Student: The target is a Rhodococcus (S)-ureidoglycine aminohydrolase cupin domain-containing protein, possibly just one domain of it: MTGPAAGVVAWESGPHIEARTADLDYHRLPDEQVIGDSVPMVGERVLGDFAGVTVGVWEIEPSVSSDVEIDEVFVVLSGDATVQFDDGTPDLELGPGSVVHVRSGQKTRWIVRDTLRKIFIAAPAT

The starting binder is this antibody Fv: VH: EVQLQESGTELVKPGASVKISCKASGYFSTRDYIHWVKQRPEQGLEWIGYIRPGNGVTKYNEKFKVKATLTADQSSSTAYMQLNSLTSEDSAVYFCKRSIDEFIKFDYWGQGTTLTVSS VL: DIELTQSPSSLSASLGGKVTITCKASQDIYDLLGWYQHKPGKGPRLLIHYASRLQPGIPSRFRGSGSGRDYSFSISNLEGGDIATYYCLQYFSGRTFGGGTKLEIK

The predicted pose of the binder on its target:
Amino acid sequence: MTGPAAGVVAWESGPHIEARTADLDYHRLPDEQVIGDSVPMVGERVLGDFAGVTVGVWEIEPSVSSDVEIDEVFVVLSGDATVQFDDGTPDLELGPGSVVHVRSGQKTRWIVRDTLRKIFIAAPAT
Amino acid sequence: EVQLQESGTELVKPGASVKISCKASGYFSTRDYIHWVKQRPEQGLEWIGYIRPGNGVTKYNEKFKVKATLTADQSSSTAYMQLNSLTSEDSAVYFCKRSIDEFIKFDYWGQGTTLTVSS
Amino acid sequence: DIELTQSPSSLSASLGGKVTITCKASQDIYDLLGWYQHKPGKGPRLLIHYASRLQPGIPSRFRGSGSGRDYSFSISNLEGGDIATYYCLQYFSGRTFGGGTKLEIK
């Protein structure tokens, strides 16, 4: 007997949430991702699953950080940042309305100059 | 318009402690940082540290880690810096400044508090 | 600790002229550098942040440039109101002011 699919997140409420101002759950960025000594808070809220992907809202305070990306599309709602890539991909300049596809395994450096808030649409972890 | 009002001029004896206040004209937000800066004419400006009034988190310049203690009171919209074991080297003008977020955005300064340490 | 070496420590220039001040960091600070103007009896005023971005209301005759460890600040069309001490500030890791540059106008 199989139960419900693992990792499925039901939507918390009706068909609408205001992503620009939604309350998020905050935590400190893990120390291993911090470049320099300014540890930012990261806000995160999973809204739910849709068509095999997870949809949520994410934000980070001004900081310099590194990451290893997952397969994700995101839409920037507010903020100002540069994303640098180790693989020769040209730097991205992010602002409101930026739509970006990052691929699993890309190594990035994020230089966030104004609190960056984005909607993310991410493939499930495997 | 955000305004920061510091306590006035202080004259204190060596070995004493002093607590300098910095009152904001509105409530502190969760994004506020209150920094403290020391100014002596021949040494220029030195950053002492900051406090986030929303959660009490502090960061200090290592040089001032023992000398200064930063606190804040959300209900009175006031940040404080206590300076301990005062010597003549502590005679300076002390500024508070408010910024939004960790970095240098929306930069507002108090008028300065002149501290004189003399026997 | 990140050190900032600011040069020169003082300078004198004519009204309408141009001056340039440099600031060198002991390591890469990712353009997280500001420039302050400080006049006696007032709190310092932020002119430029992120190395080259003017604060709102600051005239474009103030300019910042540079990257990595090497940064420059210039004032063109000098006015009497520009008499001040100028400081760079790094805010990548902790906070460090440069030693300051006292500007006099003849």

How does it sit?

Tutor: The structures and outcomes all come from computation, not from experiment. H: and L: mark the heavy and light chains, each numbered sequentially, and unprefixed residues are the target's.

The light chain lays L:Tyr30 against Ile35 and Arg109, and L:Phe92 against Ile35, Gly36 and Val64. L:Tyr50 lies along Arg113 and hydrogen-bonds to its backbone. H:Asp101 and H:Phe103 meet Pro62, and H:Glu102 hydrogen-bonds to Ser38. Salt bridges join H:Lys59 to Asp37, H:Lys105 to Asp114 and L:Arg53 to Asp80, while L:Ser93 and the L:Gly94 backbone hydrogen-bond to Asp37. This design is our initial reference, meaning the best so far.

Student: What happens with H:F103Y, L:Y30F and L:R53Q?

Tutor: Predicted affinity is far lower. The mutant adds a hydroxyl to the ring by Pro62, removes one near Arg109 and neutralizes the partner of Asp80. No reliable pose emerges, and the blame cannot be divided.

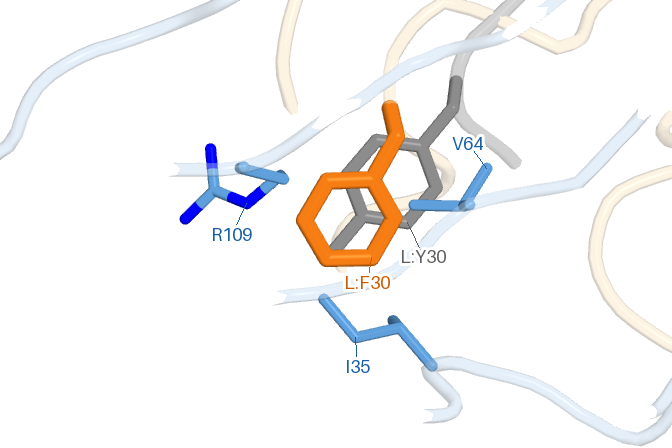
L:Y30F near Ile35, Val64 and Arg109, with the old side chain gray, the new one orange and target residues blue. Dashes in these pictures mark polar contacts in a single prediction; the text follows the consensus of the predictions, so the two can differ.

Student: And H:K59E with L:G94H?

Tutor: That pair is far inferior by the score, with no dependable pose. Both original residues engage Asp37, so an acid replacing the lysine may repel it, and histidine may crowd the loop.

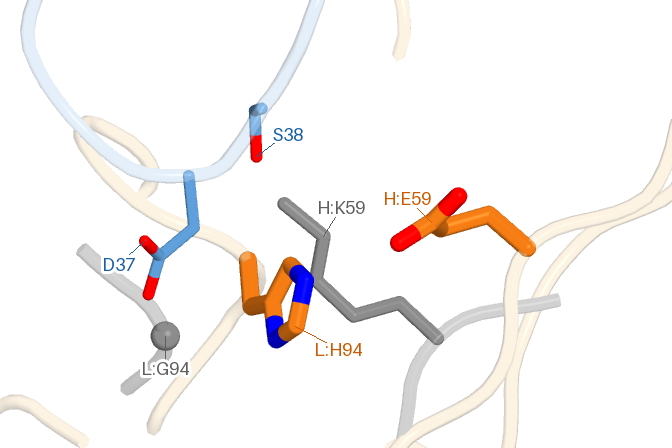
H:K59E and L:G94H beside Asp37 and Ser38.

Student: How about H:K59T, L:Y30W and L:Y50D?

Tutor: By the model, this mutant is much less likely to bind, and its placement is uncertain. Threonine cannot form the Asp37 salt bridge, tryptophan adds bulk by Ile35, and aspartate lacks the ring that rests on Arg113. Any of these might contribute.

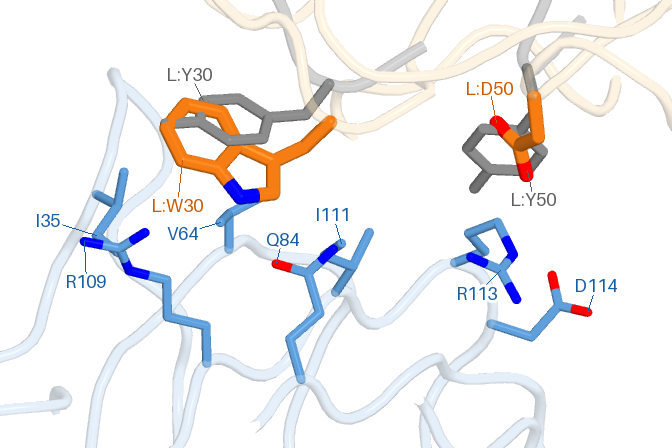
L:Y30W and L:Y50D among Ile35, Arg109, Arg113 and Asp114.

Student: What of H:E102L, L:D31G and L:Y91F?

Tutor: They come out ahead in the prediction, and all three enter the reference. H:Leu102 only grazes Ser38, giving up the hydrogen bond, and the other two positions have no stable target contact before or after. Shedding two acids may suit this aspartate-bearing site, but no mutation is isolated.

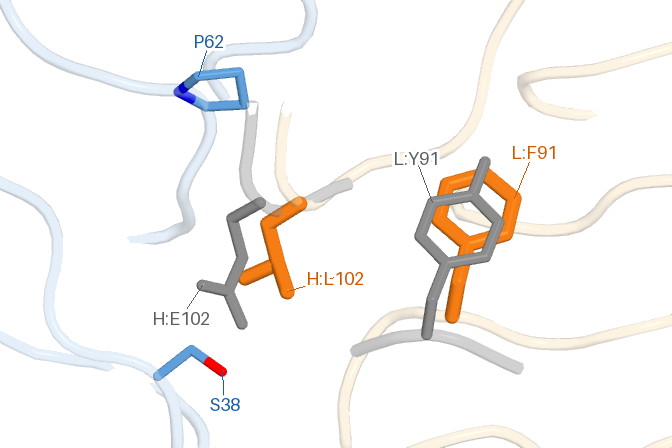
H:E102L and L:Y91F with Ser38 and Pro62.

Student: Suppose we make H:D101N, L:Y30A and L:R53I.

Tutor: The mutant is predicted to bind more weakly. H:Asn101 leaves Pro62, L:Ala30 keeps Ile111 but loses Ile35 and Arg109, and L:Ile53 leans on Arg113 without bridging to Asp80. The pose shifts, breaking the Asp37 and Asp114 salt bridges and the L:Tyr50 hydrogen bond. New contacts, including a bridge from L:Asp28 to Arg109, apparently fail to compensate.

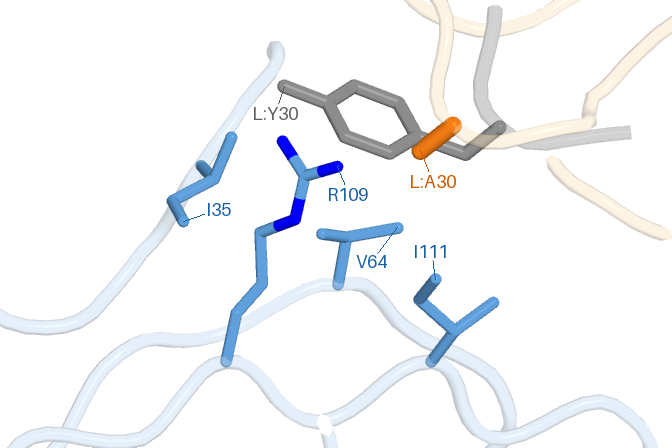
L:Y30A facing Ile35, Val64, Arg109 and Ile111.

Student: What do H:K105N and L:F92W do?

Tutor: They fall far behind in the prediction, without a trustworthy pose. Asparagine removes the charge paired with Asp114, and tryptophan may be too large where phenylalanine meets Ile35, Gly36 and Val64.

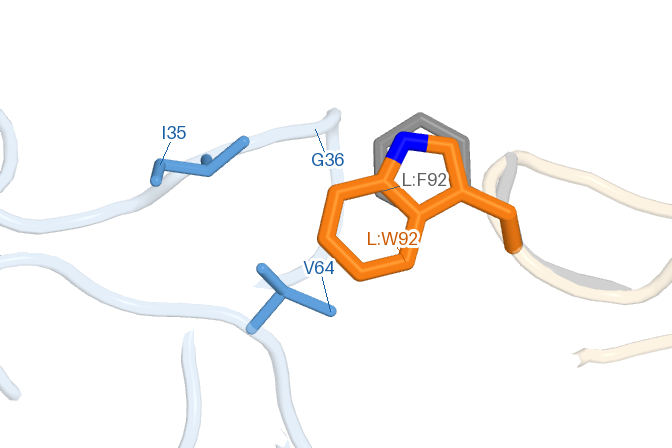
L:F92W, laid onto the earlier design's pose, by Ile35, Gly36 and Val64.

Student: And H:I34M plus H:S99T?

Tutor: The pair is superior by the score, so both join the reference. Neither position holds a target contact, old or new, though H:Lys59 now also nestles against Asp37. An indirect effect on the heavy-chain loops is plausible.

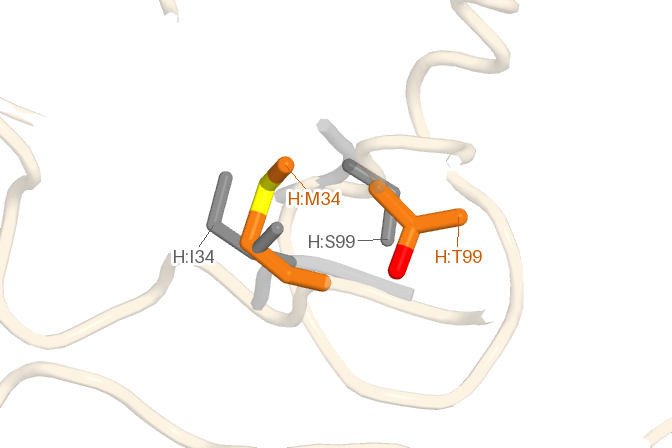
H:I34M and H:S99T, with no target residue near enough to draw.

Student: How does L:R53W fare?

Tutor: Predicted affinity is lower. Tryptophan lies against Asp80 and Arg113 and removes the like-charge pairing with the latter, but forfeits the salt bridge to Asp80. That bridge seems worth more than the added packing.

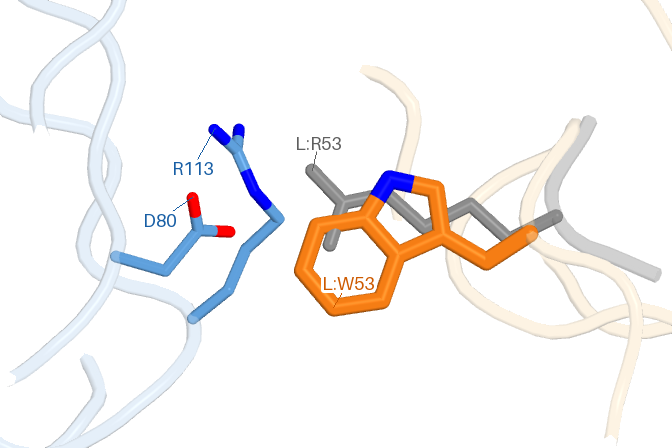
L:R53W next to Asp80 and Arg113.

Student: What about L:Y30L?

Tutor: It is less likely to bind, by the model. In the reference, the tyrosine spans Ile35, Val64, Arg109 and Ile111. Leucine reaches only Val64, which L:Phe92 no longer touches. A smaller hydrophobic side chain seems unable to cover this patch.

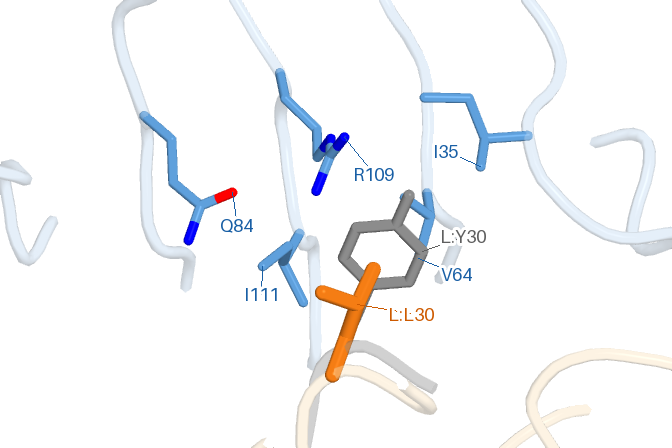
L:Y30L amid Ile35, Val64, Arg109 and Ile111.

Student: Take H:T30S, H:F103R and H:I104P.

Tutor: This mutant comes out behind in the prediction. H:Arg103 keeps Pro62, loses Ser63, hydrogen-bonds to the Arg113 backbone and bridges to Asp114. Elsewhere H:Arg31 pairs with Glu61 and L:Leu32 meets Val64. Neither of the other mutated positions contacts the target steadily. The gains do not explain the decline, which might reflect the lost ring or proline constraining CDR-H3.

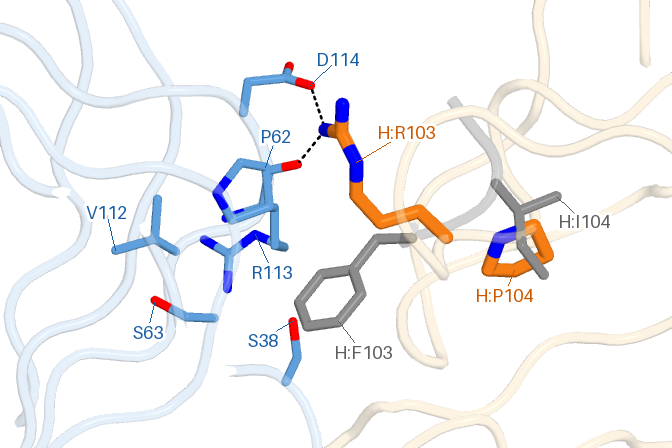
H:F103R and H:I104P near Pro62, Ser63, Arg113 and Asp114.

Student: What does L:G94P do?

Tutor: It is predicted to bind much more weakly, and no convincing pose remains. The glycine hydrogen-bonds to Asp37 through its backbone. Proline lacks an amide hydrogen and restricts the backbone, so it probably disrupts that bond or the shape of CDR-L3.

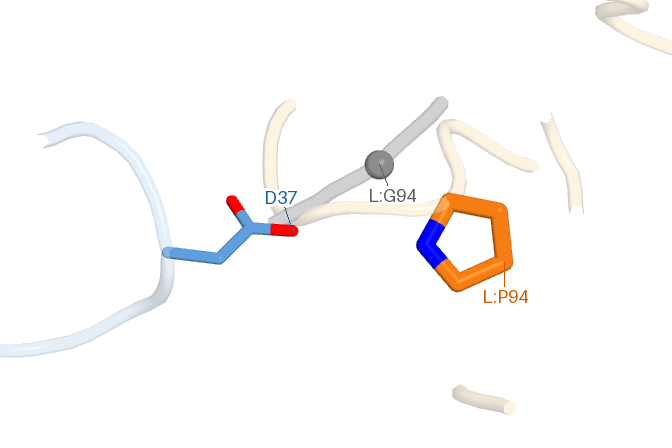
L:G94P, laid onto the earlier design's pose, beside Asp37.

Student: And L:Y30W by itself?

Tutor: Tryptophan is inferior by the score, although it reaches the same residues as tyrosine. H:Lys105 gains packing against Asp114, while H:Lys59 loses it against Asp37. The contacts offer no clear cause, but the larger ring may fit less neatly.

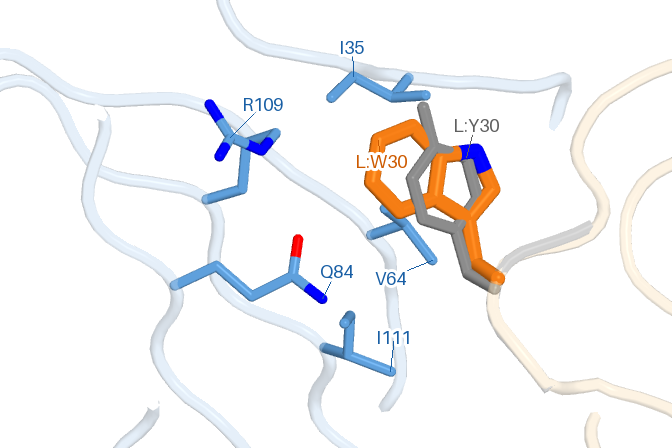
L:Y30W against Ile35, Val64, Arg109 and Ile111.

Student: What follows from H:D101F and L:L32F?

Tutor: Predicted affinity is much lower, and the model cannot settle on a pose. The aspartate rests against Pro62 and the leucine just brushes Val64, so there may be no room for one or both rings.

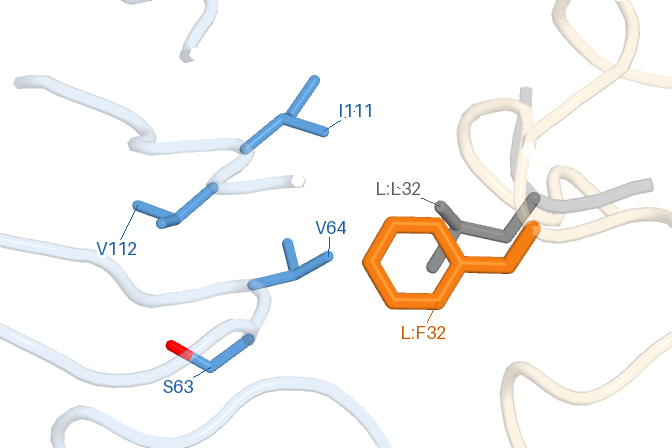
L:L32F near Ser63, Val64, Ile111 and Val112.

Student: How do L:Y30A and L:Y50R compare?

Tutor: They make binding far less likely, by the model, and leave the pose unresolved. Alanine strips away the ring covering the Ile35 patch, while arginine puts a positive charge where tyrosine meets Arg113. Both are plausible liabilities.

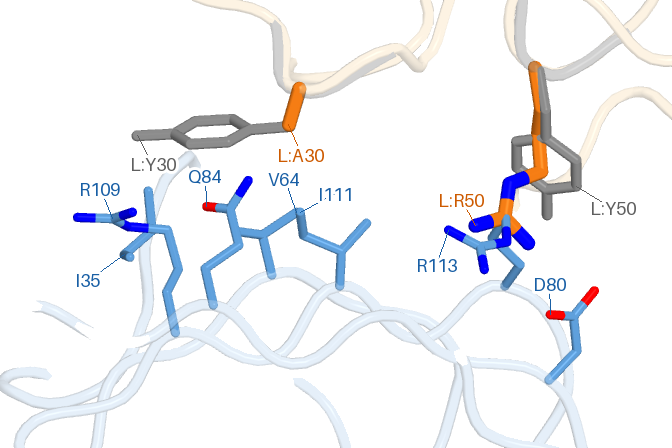
L:Y30A and L:Y50R, laid onto the earlier design's pose, with Ile35, Ile111 and Arg113.

Student: Consider H:F103Y, H:K105F and L:F92Y.

Tutor: By the score they are far inferior, yielding no credible pose. The Asp114 salt bridge becomes impossible, and the rings by Pro62 and Val64 gain hydroxyls that could be costly to bury. These effects cannot be separated.

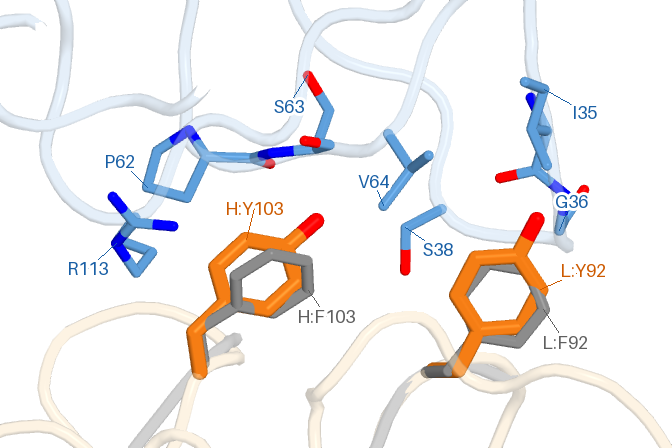
H:F103Y and L:F92Y, laid onto the earlier design's pose, by Ile35, Pro62, Ser63 and Val64.

Student: And H:R31P, L:Y30M and L:G94E?

Tutor: The prediction puts them far behind. H:Pro31 drops a faint contact with Thr115, L:Met30 keeps Val64 and Ile111 but loses Ile35 and Arg109, and L:Phe92 parts from Val64. L:Glu94 preserves the backbone hydrogen bond to Asp37, though its charge may be unwelcome there.

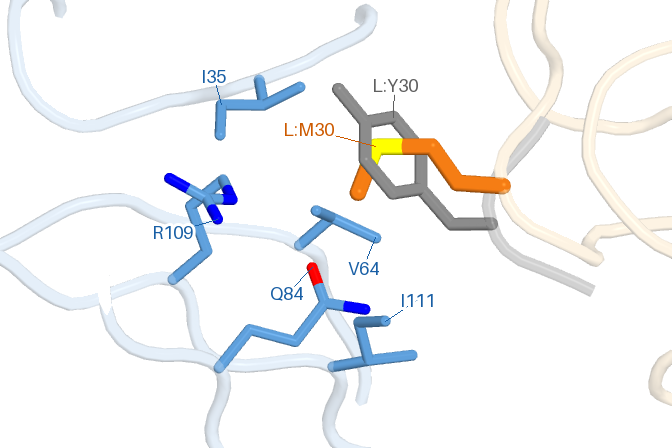
L:Y30M with Ile35, Val64, Arg109 and Ile111.

Student: What about H:I104G?

Tutor: It is predicted to bind much more tightly and becomes the reference. Neither isoleucine nor glycine has a lasting target contact, and H:Lys59 even loses its packing against Asp37 while keeping the salt bridge. Contacts do not explain the gain. Perhaps glycine relieves strain in CDR-H3, between H:Phe103 and H:Lys105.

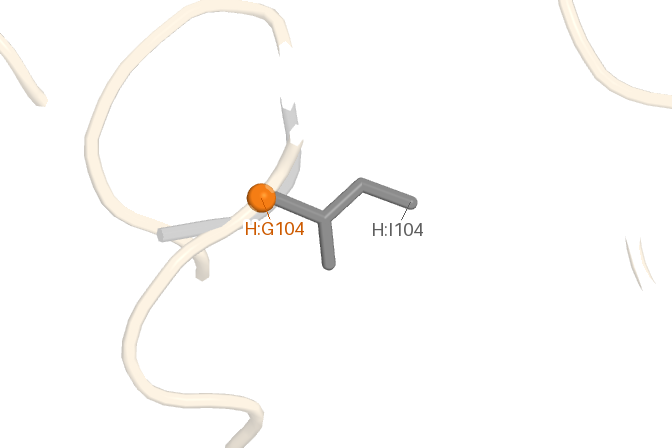
H:I104G, with no target residue within drawing range.

Student: Which design is best overall?

Tutor: That one, carrying H:I34M, H:S99T, H:E102L, H:I104G, L:D31G and L:Y91F. Its modelled interface is confident, and it is far superior to the start by the score: VH: EVQLQESGTELVKPGASVKISCKASGYFSTRDYMHWVKQRPEQGLEWIGYIRPGNGVTKYNEKFKVKATLTADQSSSTAYMQLNSLTSEDSAVYFCKRTIDLFGKFDYWGQGTTLTVSS VL: DIELTQSPSSLSASLGGKVTITCKASQDIYGLLGWYQHKPGKGPRLLIHYASRLQPGIPSRFRGSGSGRDYSFSISNLEGGDIATYYCLQFFSGRTFGGGTKLEIK

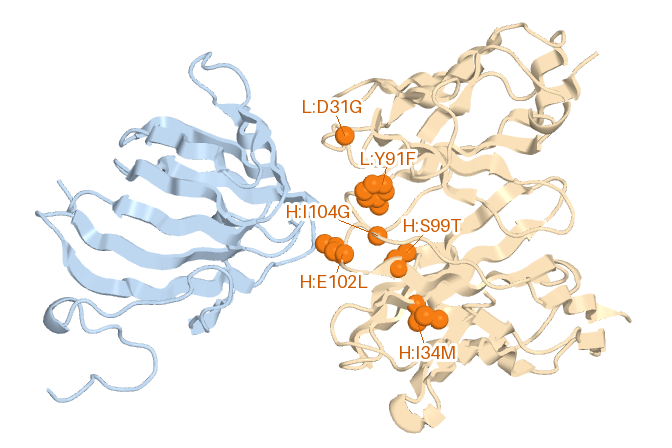
The whole final complex, with the target pale blue, the binder pale orange and side chains that differ from the start as orange spheres.

Student: So what does this target want?

Tutor: The predictions favor tyrosine at L:30, covering Ile35, Val64, Arg109 and Ile111, over either leucine or tryptophan, and arginine at L:53 for Asp80 over tryptophan. They also favor keeping lysines at H:59 and H:105 for Asp37 and Asp114, phenylalanines at H:103 and L:92, tyrosine at L:50 along Arg113, and aspartate at H:101 by Pro62, though those positions change only in combinations. L:Ser93, never varied, supplies a hydrogen bond to Asp37.

The predicted gains come from positions with little or no final target contact, most clearly glycine at H:104. The predictions argue against proline at L:94 and, less certainly, against acids near Asp37, a positive charge at L:50, and extra bulk where the loops already meet the target.